A Minibinder Against Variovorax Glutathione Peroxidase

The binder covered an exposed β-strand edge and the neighbouring loops of a glutathione peroxidase from Variovorax, a surface where hydrophobic side chains lay among lysines and arginines.

Target sequence: MTEETTRPPLPDHLSTDARSPHHVAAVFEFPIGIRFNGKERLDVEEYCISEGWIKVPAGKAVDRKGYPLLLKLKGTVEAYYR

Starting binder, 73 residues: SRKRKKVTVKVPRINPRQEELIREILALMAEADIEIEVEIEASPDVSDEAVEKALKEAKKIIEEIAREAEKKQ

A model of the two together, with the target as the first chain:
């Protein structure tokens, strides 16, 4: 339990990539859970609740520059602090 | 709401192996009545092999979702 008392609300759109404009470092100080179509997933790198999608790594697939290929899966998204 | 089943690959061209994988994913979604859209995000210079790996991973994810949907019944 933090004595500073403020966990920011989880944003509608959040990315784990520090280069993304949707990266919000403050929320990553706390464990975050994501459910997609009612099932928790541990591999989510980005989500948007209002648009209804998550992005997950496509296994170990990478492009020619070494960046991971991502799969964008459209469905129902929930985000919560654990 | 209306169900949608879609697979999108943002590359200049789709080769026959990739097209076959896409058809397999769509068939799985149709058989299990899964409403999911799948999109592969990659740079334009991505290799065919990397796209095929990504499609195979997408297929695995759809298979897992189909199994979970049956168990929740």

The binder's second strand paired with the target through backbone hydrogen bonds to L70, K72 and K74. Its second helix lay across target L69 and L71 and the loop from A58 to A61. All structures and outcomes were computed, each effect being judged from a model's assessment of the predicted interface, with nothing measured in a laboratory. Each trial modified the best design so far, called the template.

1. The first trial combined V38E/E41Q in the binder's second strand. V38 had rested against target L73, while E41 had formed a salt bridge with target K55 and a backbone hydrogen bond with L70. The pair was predicted to be strongly deleterious, and the binder could not be placed reliably. A carboxylate beside a leucine and the loss of an ion pair were both possible causes, which this trial could not separate.

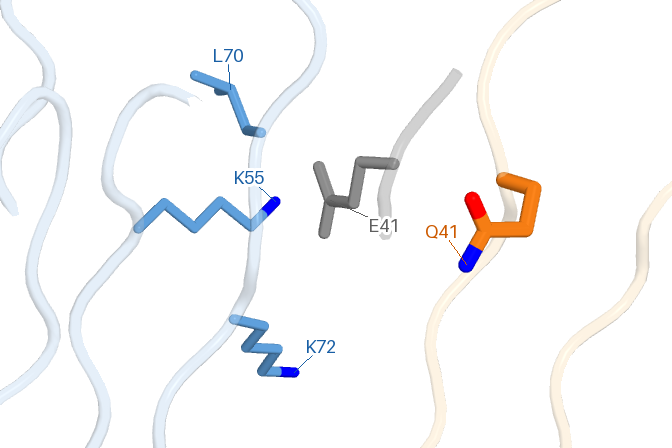
The binder's E41Q substitution beside target K55, L70 and K72, with the old side chain in gray, the new one in orange and target residues in blue. These views use one predicted model apiece and draw its polar contacts as dashes; the text goes by what most predictions agree on, which may be fewer bonds.

2. K53M replaced a lysine of the second helix that had touched target A61. The prediction was beneficial, and the variant became the template. Methionine kept the A61 contact and also reached target K60, probably because it offered a long side chain without bringing one positive charge close to another.

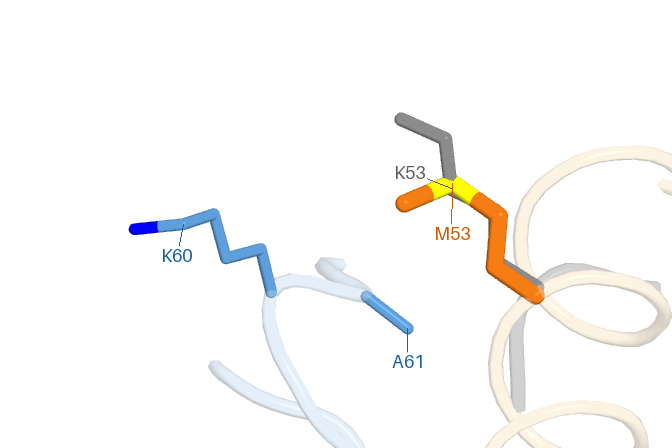
K53M with target K60 and A61.

3. In the same helix, A50F put an aromatic ring where a methyl group had met target L69. This substitution was predicted to be highly deleterious. No dependable bound arrangement emerged, suggesting that there was too little room for phenylalanine between helix and target.

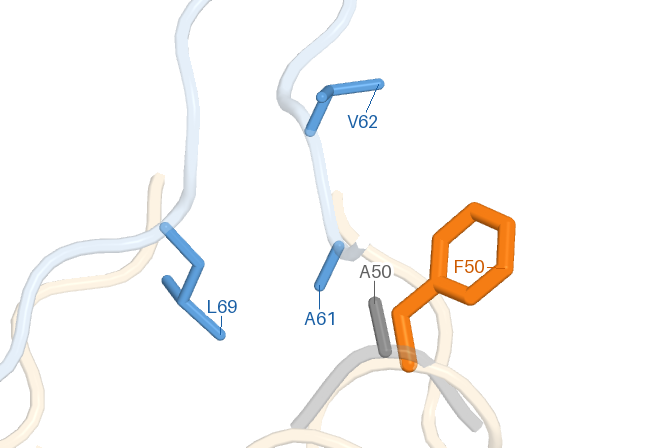
A50F beside target A61, V62 and L69.

4. E39A/A54I altered strand and helix together. Binder E39 had paired through its backbone with target K72, and A54 had lightly brushed target A58, A61, L69 and L71. A large deleterious effect was predicted, and the binder's position became uncertain. Since alanine can make the same backbone bonds as glutamate, crowding by isoleucine seemed the likelier cause, although neither substitution was tested alone.

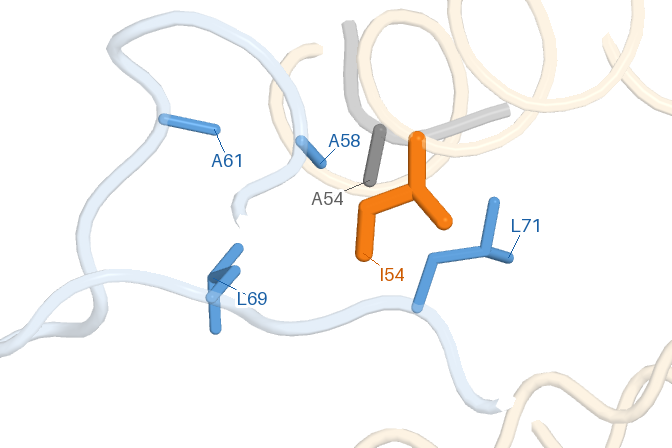
A54I among target A58, A61, L69 and L71.

5. V38Y exchanged the strand valine lying against target L73 for tyrosine. The change was predicted to be severely deleterious and left no trustworthy model of the complex. Valine is compact and well suited to a β-strand, and the much larger phenolic side chain may not have fitted in its place.

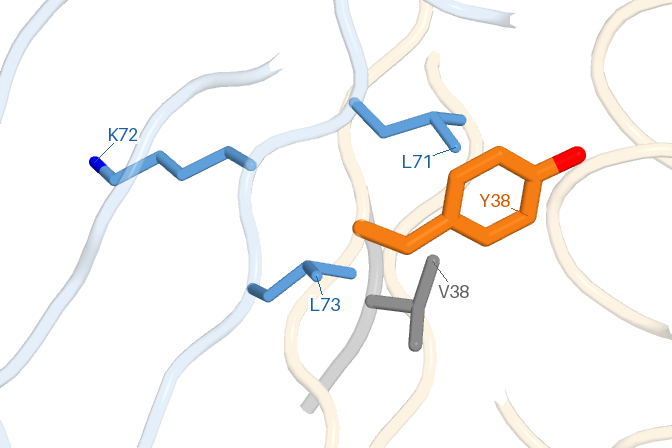
V38Y, overlaid on the template's pose, with target L71, K72 and L73.

6. Two helix positions changed in V51L/M53E. V51 had only grazed target L69, whereas M53 had contacted target K60 and A61. Together they were predicted to be neutral, and the template was retained. L51 remained at the fringe of the interface, and binder A50 lost its contact with target L69. E53 kept the methionine's partners and added a hydrogen bond to the K60 backbone. Glutamate therefore seemed acceptable beside this lysine, though opposing effects of the two substitutions could have cancelled.

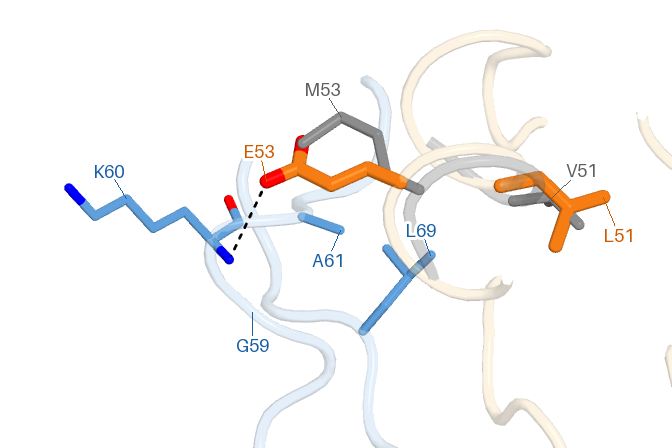
V51L/M53E with target G59, K60, A61 and L69.

7. E41L replaced the strand glutamate that formed a salt bridge with target K55 and a backbone bond with L70. Predicted to be beneficial, it joined K53M in the template. Leucine preserved the backbone bond and nestled against target K55, L70 and K72, while binder I40 lost contact with target L71. The methylene groups of lysine provide a nonpolar surface, and covering them along with L70 apparently outweighed the lost ion pair.

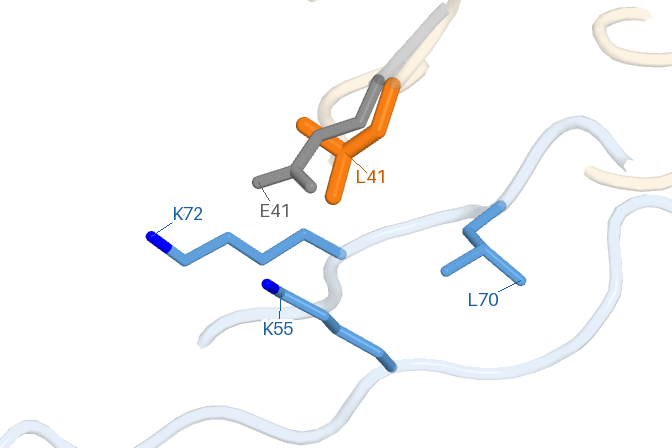
E41L with target K55, L70 and K72.

8. E39W introduced tryptophan at a strand position that had engaged target K72 through the backbone. The predicted effect was neutral, and the substitution was not kept. The backbone bond persisted and the indole gained no packing partner, which suggested that this position contributed mainly through its main chain.

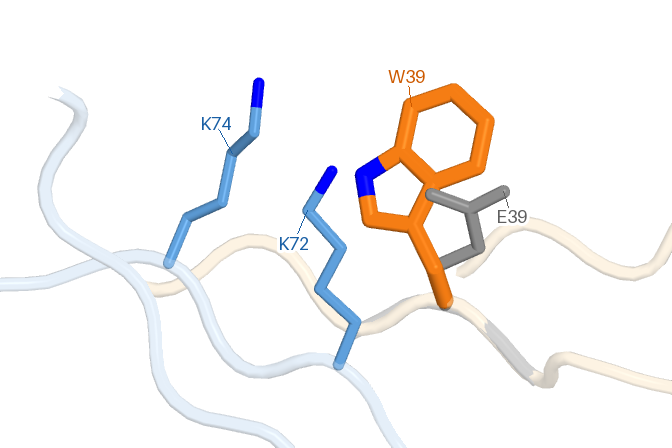
E39W beside target K72 and K74.

9. V46A/E57H paired a loop substitution with one in the second helix. V46 had contacted target D63 and L69, and E57 had lain against target A58, G59 and L71. The combination was predicted to be beneficial, and both were carried forward. A46 only skimmed target R64, H57 kept the contacts with A58 and G59, and binder A54 now settled against target L69. A smaller loop residue may have let the helix seat more closely, or histidine may have suited the target loop better. Neither could be credited separately.

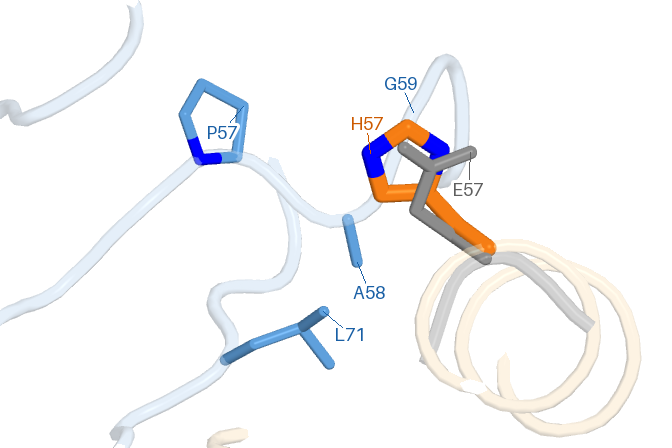
E57H with target P57, A58, G59 and L71.

10. V51I added a carbon to a helix residue in marginal contact with target L69. It was deleterious in the prediction, so valine stayed. Isoleucine touched L69 just as lightly, and the contacts did not explain the decline.

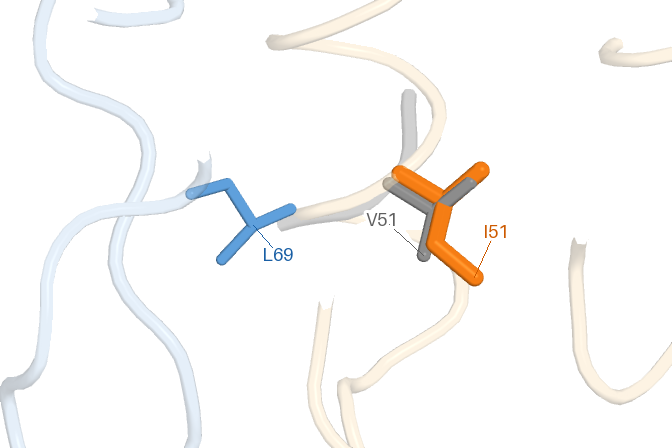
V51I beside target L69.

11. I36E placed an acid in the second strand, where isoleucine had leaned on target F36. The outcome was predicted to be strongly deleterious. Glutamate gave up F36 for a hydrogen bond to target N37, and binder I40 regained contact with target L71. These gains probably could not repay the loss of nonpolar packing and the cost of partly desolvating a charge.

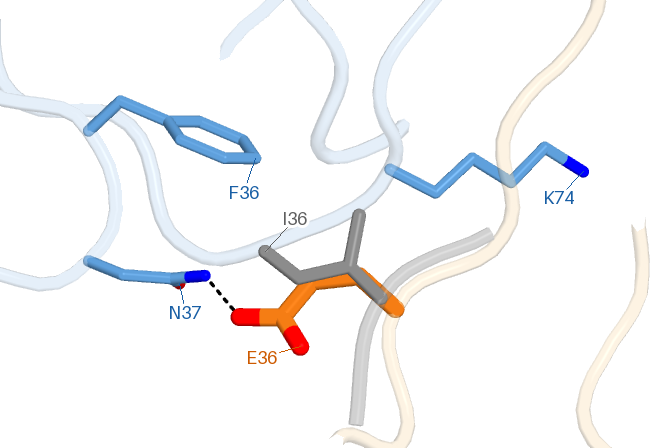
I36E with target F36, N37 and K74.

12. A54K substituted lysine for the helix alanine resting on target L69. The model predicted a sharply deleterious effect and found no convincing placement for the binder. A long, charged side chain was presumably hard to accommodate where the helix approached the target so closely, in keeping with the crowding suspected in trial 4.

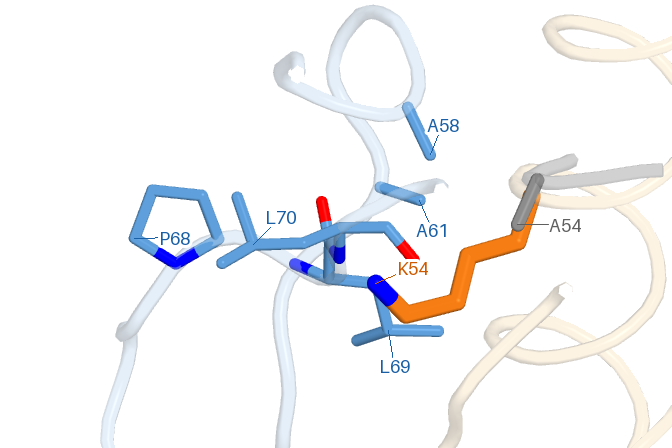
A54K, overlaid on the template's pose, with target A58, A61, P68, L69 and L70.

13. E19I changed a residue of the first helix that had no persistent contact with the target. The substitution was predicted to be deleterious. Isoleucine made no lasting contact either, so the interface offered no explanation, although an effect on the binder's own fold was possible.

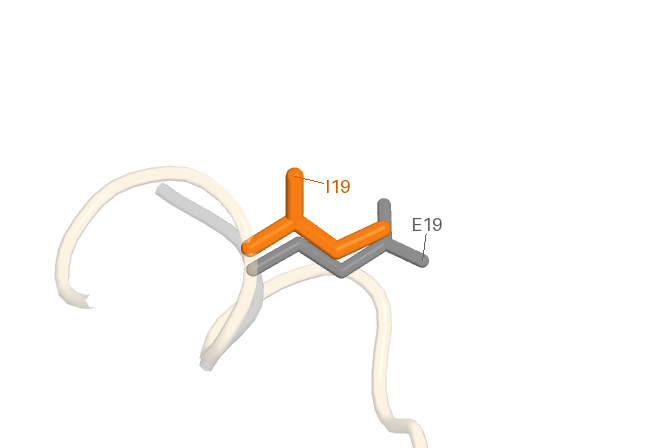
E19I, with no target residue near enough to be drawn.

14. L41E restored the original glutamate where leucine had contacted target K55, L70 and K72. The reversion was predicted to be deleterious, and leucine remained in the template. The salt bridge to K55 returned, as did the contact between binder I40 and target L71, but side-chain packing against L70 and K72 disappeared. This mirrored trial 7 and strengthened the inference that nonpolar coverage mattered more here than charge pairing.

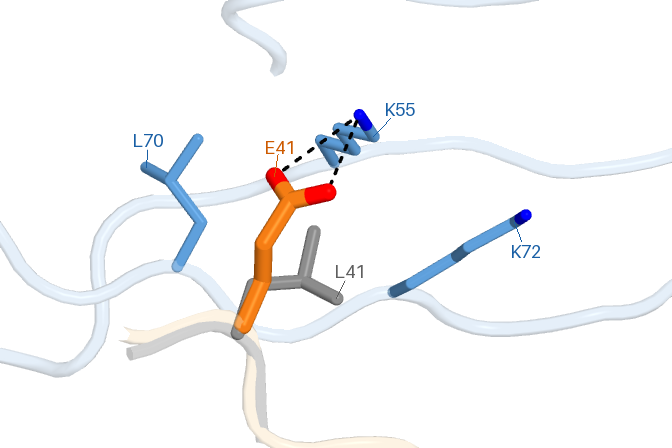
L41E with target K55, L70 and K72.

15. A54T/I61V modified two residues of the second helix. A54 had sat against target L69, and I61 had made glancing contact with target R41, V56, L71 and L73. This pair was predicted to be highly deleterious, with no well-defined complex. Threonine's branched side chain fitted the pattern of poor results with anything larger than alanine tried at position 54, but shortening I61 may also have contributed.

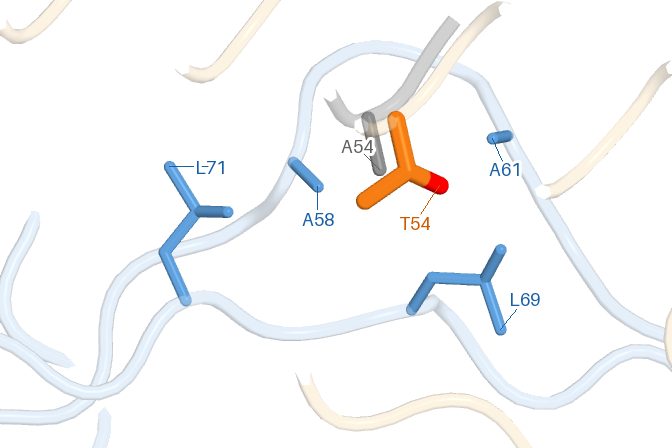
A54T among target A58, A61, L69 and L71.

16. I36V trimmed the strand residue in contact with target F36. The result was neutral by prediction, and isoleucine was retained. Valine still met F36, and a salt bridge appeared between binder E64 and target R41. Set beside trial 11, this suggested that nonpolar character mattered more than exact size at position 36.

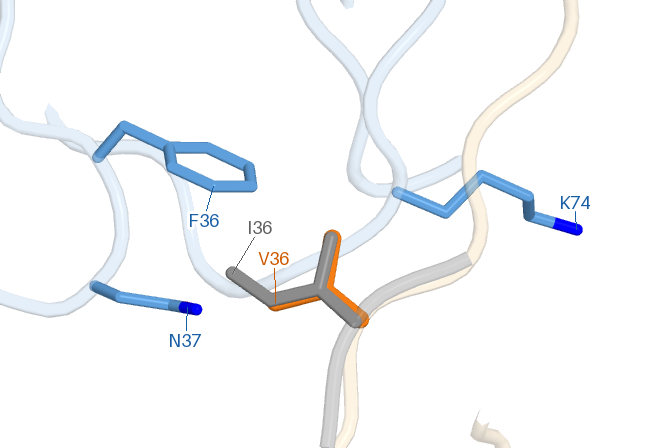
I36V with target F36, N37 and K74.

17. I34V shortened a loop residue that lacked any consistent contact with the target. It was predicted to be neutral and was not adopted. Valine likewise stayed out of the interface, which probably explained why so conservative a change made little difference.

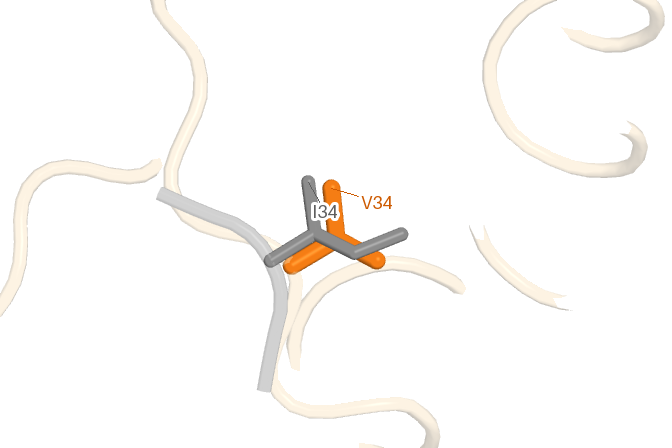
I34V, with no target residue close enough to be shown.

The best design overall was the template established in trial 9. It carried E41L/V46A/K53M/E57H, and its predicted interface was confidently modelled and far better than that of the starting binder.

Final binder: SRKRKKVTVKVPRINPRQEELIREILALMAEADIEIEVEILASPDASDEAVEMALKHAKKIIEEIAREAEKKQ

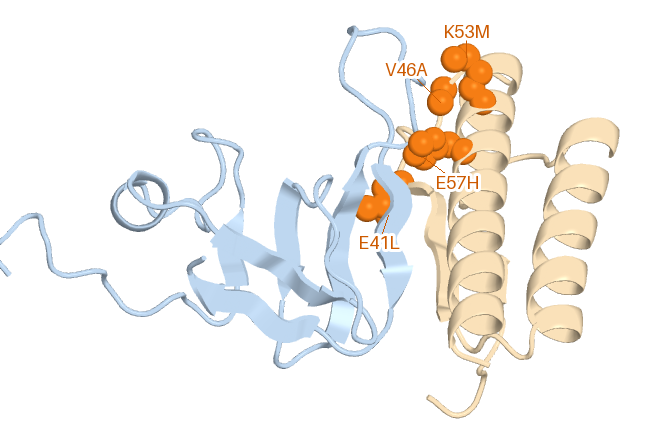
The whole final complex, with the target in pale blue, the binder in pale orange and the side chains of E41L/V46A/K53M/E57H as orange spheres.

Against this target, the predictions favored a strand whose backbone paired with target K74, K72 and L70 through binder positions 37, 39 and 41, supported by aliphatic side chains of moderate size. These were isoleucine or valine at 36 against target F36, valine at 38 against L73, and leucine at 41 across K55, L70 and K72. Despite the target's many basic residues, every variant that introduced glutamate at 36, 38 or 41 fared worse, as did tyrosine at 38. Position 39 accepted either glutamate or tryptophan.

Along the helix, the predictions favored alanine at 50 and 54 against target L69, and every variant with a larger residue at either site was strongly disfavored. Position 53, beside target K60, did better with methionine than with lysine and appeared to tolerate glutamate. Alanine at 46 and histidine at 57 were favored as a pair, and isoleucine was best avoided at 19 and 51. Binder A42, D45, A58 and E68 also met the target, at L69, R64, L71 and K39 respectively, but were never varied. The binder that the predictions favored thus kept its strand paired, covered the adjoining nonpolar surface and presented small side chains where its helix crossed target L69.